# Reading a minibinder interface on a rhodanese domain

Target, a rhodanese domain-containing protein: MSTVSETQAKLNGVVESLGTAKFDLGDCTVSVAAVLATPDAYVLLDARSAEEMNVSMIPGAITKAEFDASPEKYADRAVVAYCTVGYISGACTRELRNRGHANVKNLGDEALLGYTLAQTSAGVAKPLAKADGTATNEVHTFMPDLAPLAGEGMVGKAFADPGAVLEAANASIKERLGV

Starting minibinder, 94 residues: MTKRQELVDFLEKIIREILKDAGEEIAEEVIFFVRMEFARAGLKPKVSDEELDELREVVIKIIRKRYPEVSEEAIEILRKNWEKIKKLVKEVLQ

Computed backbone of the complex, before any changes:
């Protein structure tokens, strides 16, 4: 059984291996700790697909569609985008900032899985929410290999073919951002 | 520069040399999937030399799937550099 520190290091390694440097985010990152300490200071933006969001979301998060429909509604708020480990949301953050939304940042500490790891380590058994607001320990981990990193007691769901989903996502990122 | 970034940079360099005639699109796609496989290997508590040699064969399969015209001479570039890649992986895992 890995310790929490060992689990966090494995998450960090996955993100480092995938690479977000090409999104040129600099210091546009907000830690999981900051979000947990002052939840009212941030609007969390779920950058994931509908299939992923249908499993669960961080409580109170808005969708990319909600943000895009009325971005001025959030102009005076700190908006923090997340996805499973921070790669897709890093691209989302870069895209939104390129469009002039300087208030959008990326969730650090490996995003959703860093959040569930921190919450379960603090004794929160059901840190996420379903669409009806029900608390849940279910989390979409994108691929099954990441499920053990979500924290003790979490139940992972994953894509049947995560490689194909990543290929499509990366092609879309390249088209939109030229990276 | 971290040891993981050094590994990733070296992998990309080797893959781009193997795929120099394939075009940037194919090279970038192969690099992405190779990086994913190394990320998955790093999730294991230990990685043996045998497992690392199996990973080399996975990399070769990825290359051949995306660029079937690759020469055996180009594939040999990976084999010639594999001991350095294994050394870097072991340094990352320590």

The target's site was mostly helical, mixing nonpolar residues such as V14, L18, M143 and L166 with charged ones such as E16, D145 and K174. The binder faced it mainly through helix 2. All structures and binding effects here came from computation, not measurement. Mutations always refer to the binder, and each variant was built on and compared with the running best, initially the starting design.

## 1. F32->H

F32, in helix 2, packed against target L18, Y87, L166 and N170. Where F32->H was made, predicted affinity fell sharply. No reliable pose emerged; a smaller, polar ring probably suited this largely hydrophobic patch poorly.

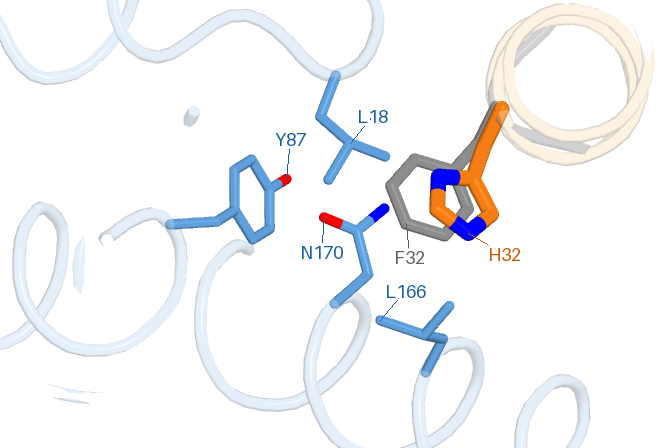
F32->H on the earlier pose near L18, Y87, L166 and N170, with the old side chain gray, the new orange and target residues blue. Only one of the repeated predictions is pictured each time, with dashes for its possible hydrogen bonds; the discussion ignores those that don't recur across predictions.

## 2. R40->N

R40, in helix 2, lay against target M143 and formed a salt bridge with D145. With R40->N, predicted binding weakened. The placement became uncertain, plausibly because asparagine lacks arginine's reach and charge.

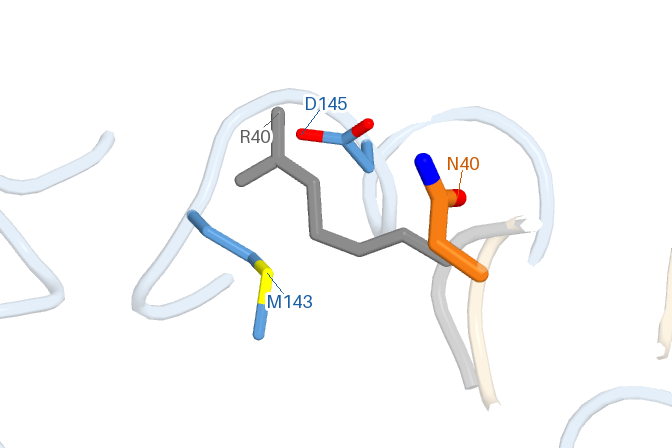
R40->N on the earlier pose, near target M143 and D145.

## 3. R4->E + R40->H + L43->F

R4, in helix 1, touched target G13 and paired with E16. R40 bridged to target D145, and L43, in helix 2, touched target V14 and D145. These substitutions weakened modelled binding and left no dependable pose. Glutamate might repel target E16, but the effects could not be separated.

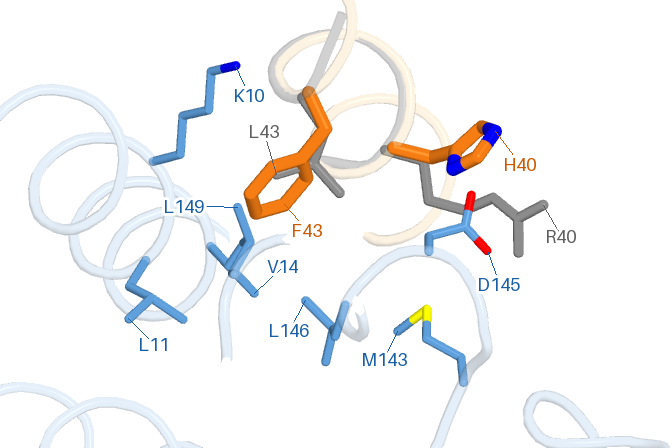
L43->F + R40->H on the earlier pose, near target V14, M143 and D145.

## 4. L43->Q

L43 rested on target V14 and D145. Where L43->Q was made, computed affinity dropped steeply. The complex could not be modelled with confidence; a polar amide presumably covered the target's valine less well than leucine.

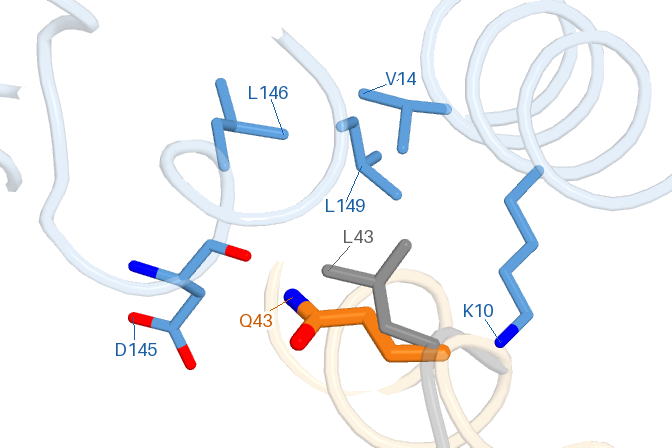
L43->Q on the earlier pose, near target V14 and D145.

## 5. R4->Y + Q5->F + F33->E

R4 paired with target E16, which Q5 only grazed, and F33 in helix 2 lay against target E167. With these mutations, predicted binding weakened greatly. No trustworthy pose remained. Losing a salt bridge and placing an acid near target E167 could both have contributed.

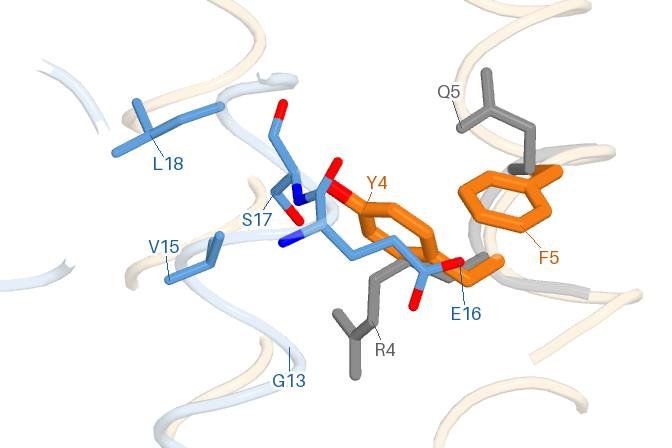
R4->Y + Q5->F on the earlier pose, near target G13, E16 and S17.

## 6. F33->D + R40->K + R66->Q

F33 touched target E167, while R40 and helix 3's R66 formed salt bridges with target D145 and E167, respectively. This combination severely weakened predicted binding, leaving the pose unresolved. Lysine kept the charge at 40, but the other changes may have made the binder too acidic opposite target E167.

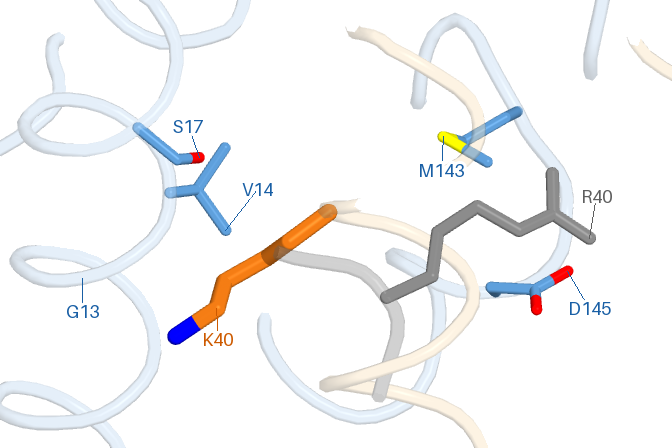
R40->K near target M143 and D145.

## 7. F32->N + L43->N + R66->H

F32 and L43 covered the patches around target L18 and V14, and R66 paired with target E167. Where all three were replaced, modelled affinity plunged. No credible pose was found, consistent with the earlier polar substitutions at 32 and 43.

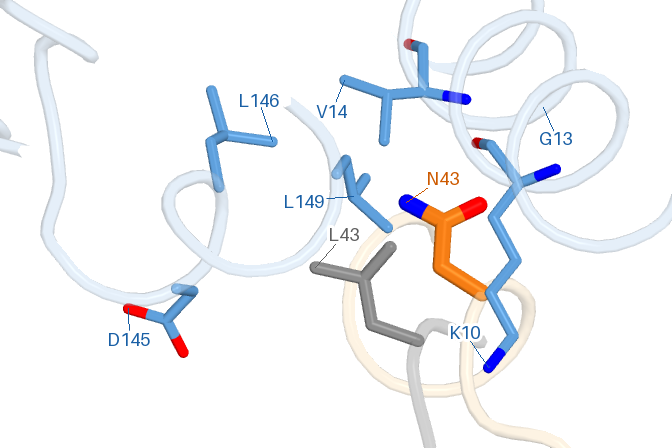
L43->N on the earlier pose, near target V14 and D145.

## 8. R4->E + F32->M + R40->Q

The arginines paired with target E16 and D145, and F32 sat against target L18 and Y87. With these mutations, computed binding weakened markedly and the placement was unreliable. Both bridging charges were gone, so methionine could not be judged alone.

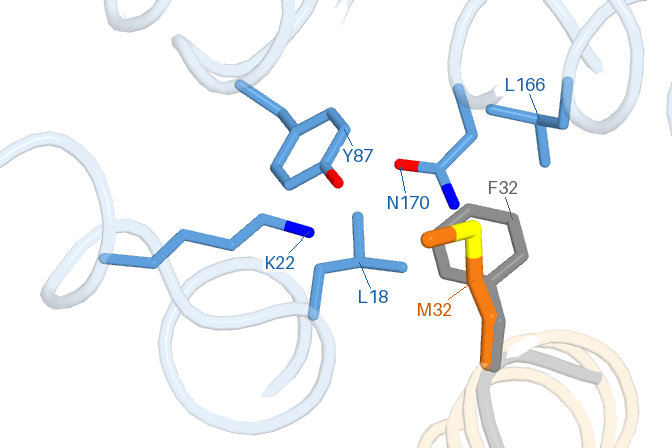
F32->M on the earlier pose, near target L18, Y87 and L166.

## 9. R4->L + Q5->N + A39->E

R4 bridged to target E16, Q5 brushed it, and A39 in helix 2 lightly touched target V14 and S17. This trio greatly weakened predicted binding and gave no convincing pose. Glutamate may have crowded target V14, though losing R4 could also explain the result.

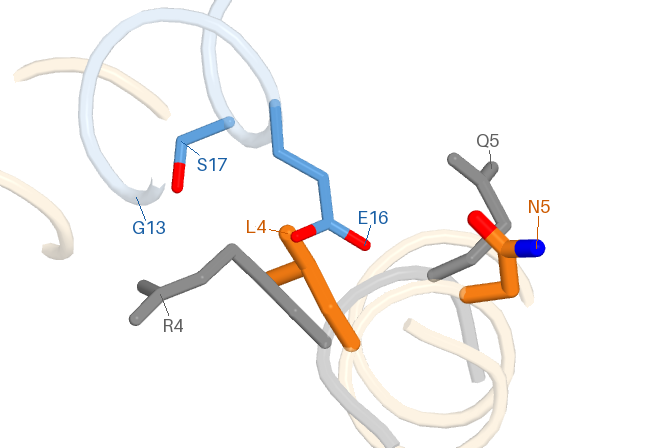
R4->L + Q5->N on the earlier pose, near target G13, E16 and S17.

## 10. E25->K

E25, in helix 2, made only glancing contact with target K174. Where E25->K was made, predicted affinity fell heavily. The pose was uncertain, but repulsion between lysines could explain why so light a contact mattered.

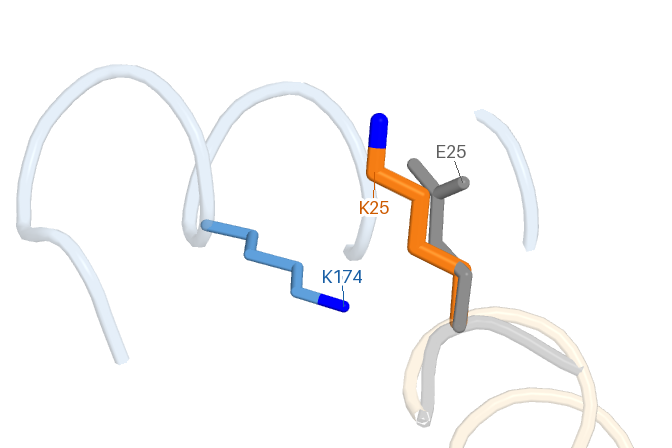
E25->K on the earlier pose, near target K174.

## 11. F33->W + R35->N + R66->H

F33 and R66 both met target E167, while R35 in helix 2 hydrogen-bonded to the backbone of target S17. With these mutations, predicted binding improved, and this variant became the running best.

The pose shifted. W33 spread over target G163, L166 and E167, N35 rested on target S17, and H66 had no stable contact. Binder E25 gained a salt bridge with target K174, and binder M36 reached target L18 and M143. The larger ring may have helped, but no variant isolated it.

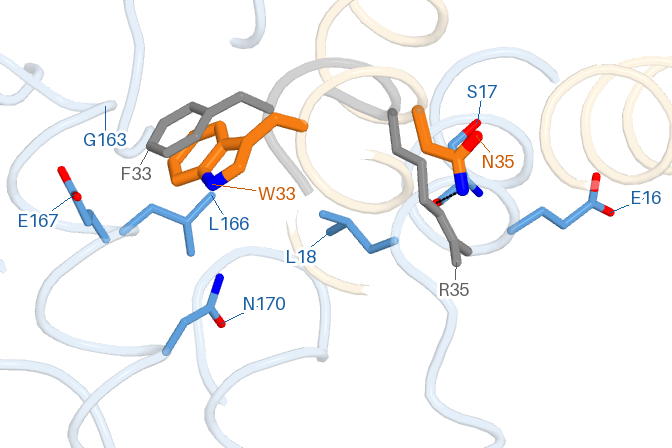
F33->W + R35->N near target S17, G163, L166 and E167.

## 12. Q5->H + L43->F + K44->Y

L43 now touched target K10, V14, D145 and L149. Q5 grazed target E16, and the loop residue K44 grazed target K10. These replacements sharply weakened modelled binding, with no reliable pose. Phenylalanine may have been too bulky at 43, although it was never tested alone.

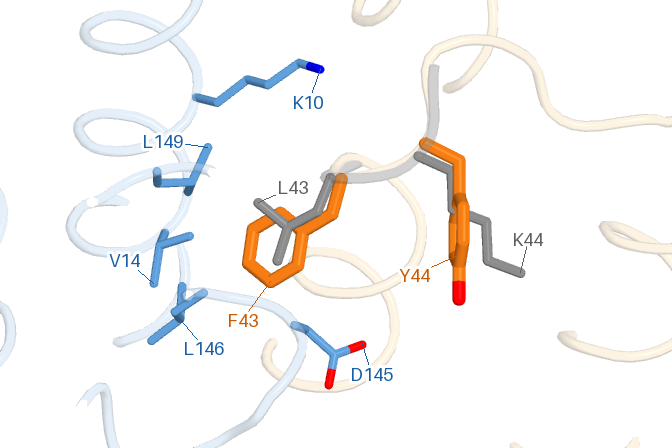
L43->F + K44->Y on the earlier pose, near target K10, V14 and L149.

## 13. E29->Q

E29, in helix 2, had no persistent target contact. Where E29->Q was made, predicted affinity climbed, and the mutation was carried forward.

Q29 hydrogen-bonded to the backbone of target N170 and packed against N170 and I173. Unlike glutamate, its amide can donate a hydrogen bond, and it removes a charge that had initially lain near target E167. These benefits apparently outweighed losing binder E25's salt bridge and bringing binder R16 near the like-charged target K22.

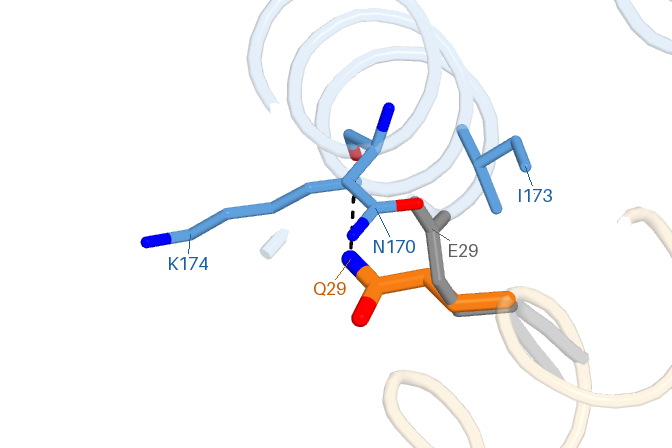
E29->Q near target N170, I173 and K174, with the old binder laid onto the new pose.

## 14. I14->V + E17->K + G42->L

Binder I14 and E17, in helix 1, and G42, in helix 2, all lacked lasting target contacts. With these mutations, computed binding improved, and all three joined the running best.

Of the new residues, only L42 reached the target, just brushing S17. Binder R4 traded its salt bridge for a hydrogen bond to the backbone of target G13. The contacts did not clearly explain the gain; replacing glycine may have steadied helix 2.

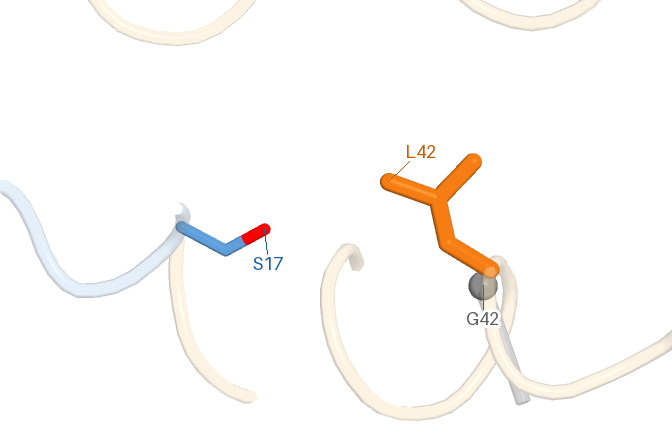
G42->L near target S17.

## 15. Q29->E + N35->R + H66->R

Q29 and H66 both hydrogen-bonded to target N170 by this stage, and N35 packed against target L18. Restoring the starting residues greatly weakened predicted binding.

E29 only skimmed target K174, R35 only skimmed target S17, and R66 found no steady partner. Binder W33 also lost target F142 and A169, suggesting that its fit depended on the surrounding residues.

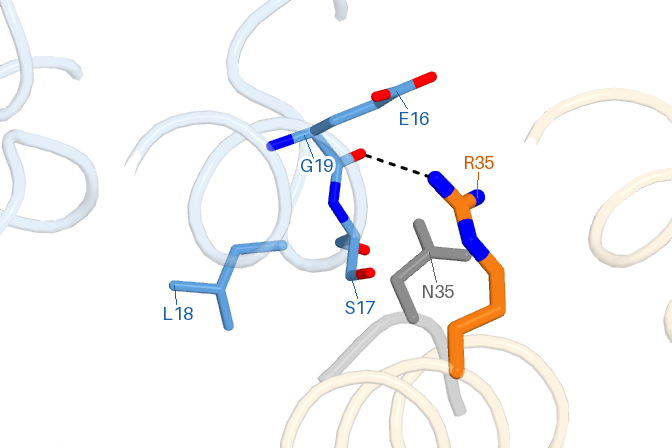
N35->R near target S17 and L18.

## 16. R4->L + E24->V + R40->A

R4 hydrogen-bonded to target G13 and S17, E24 in helix 2 touched target V179, and R40 bridged to target D145. Where these mutations were made, modelled affinity dropped substantially. No dependable pose remained, probably in part because nonpolar side chains cannot reproduce the arginines' bonds.

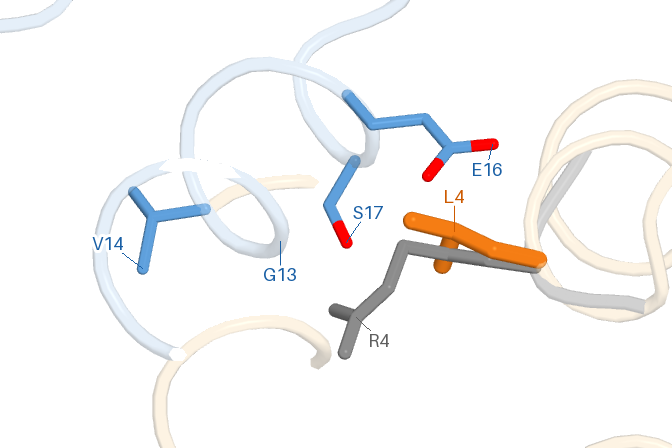
R4->L on the earlier pose, near target G13, E16 and S17.

## 17. E24->K + Q29->R + N35->M

E24 touched target V179, Q29 engaged target N170 and I173, and N35 met target L18. With these mutations, predicted binding weakened greatly.

In a shifted pose, R29 formed a salt bridge with target E167, but K24 and M35 had no steady contacts. Binder E25 and E28 lost target V179 and L177, respectively. The new ion pair apparently could not repay the lost packing.

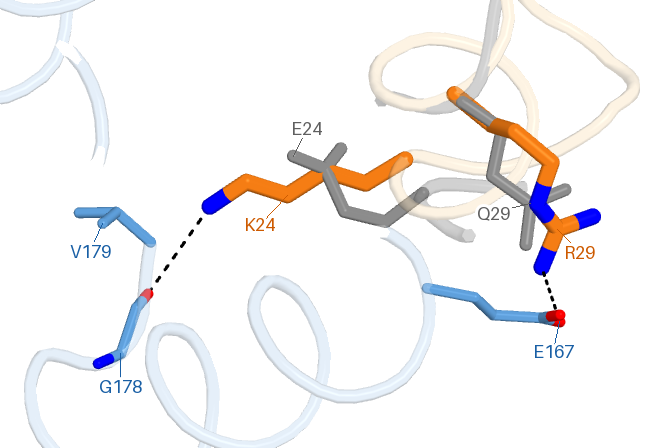
Q29->R + E24->K near target E167 and V179, with the old binder laid onto the new pose.

## What the predictions favor

Variant 14 was the overall best, with a confidently modelled interface and far stronger predicted binding than the start. It carried I14->V + E17->K + E29->Q + F33->W + R35->N + G42->L + R66->H.

Final binder: MTKRQELVDFLEKVIRKILKDAGEEIAEQVIFWVNMEFARALLKPKVSDEELDELREVVIKIIRKHYPEVSEEAIEILRKNWEKIKKLVKEVLQ

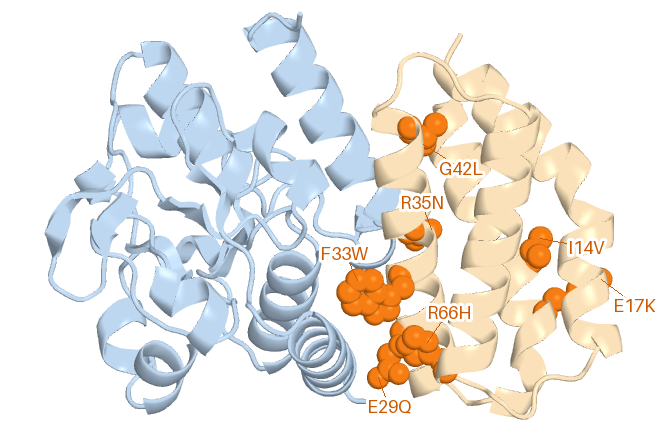
The final complex, with the target pale blue, the binder pale orange and side chains differing from the start as orange spheres.

The predictions favored a hydrophobic core on binder helix 2: aromatic F32 against target Y87, F142 and I173, W33 against target F142, L166 and A169, and M36 against target L18, F142 and M143. Farther along, small A39 and aliphatic L43 covered target V14.

Around that core, they favored neutral polar Q29 and H66 at target N170, N35 at target L18, long, positive R40 at target D145, and hydrogen-bonding R4 at target G13 and S17. Acidic E25 and E28 lay by target K174 and K22, respectively.

Single mutations argued for avoiding polar residues at 32 and 43, a short neutral residue at 40, a positive charge at 25 and an acid at 29. Preferences at 4, 33, 35, 39 and 66 were less certain because those positions changed only in combinations, and 28 and 36 were never varied.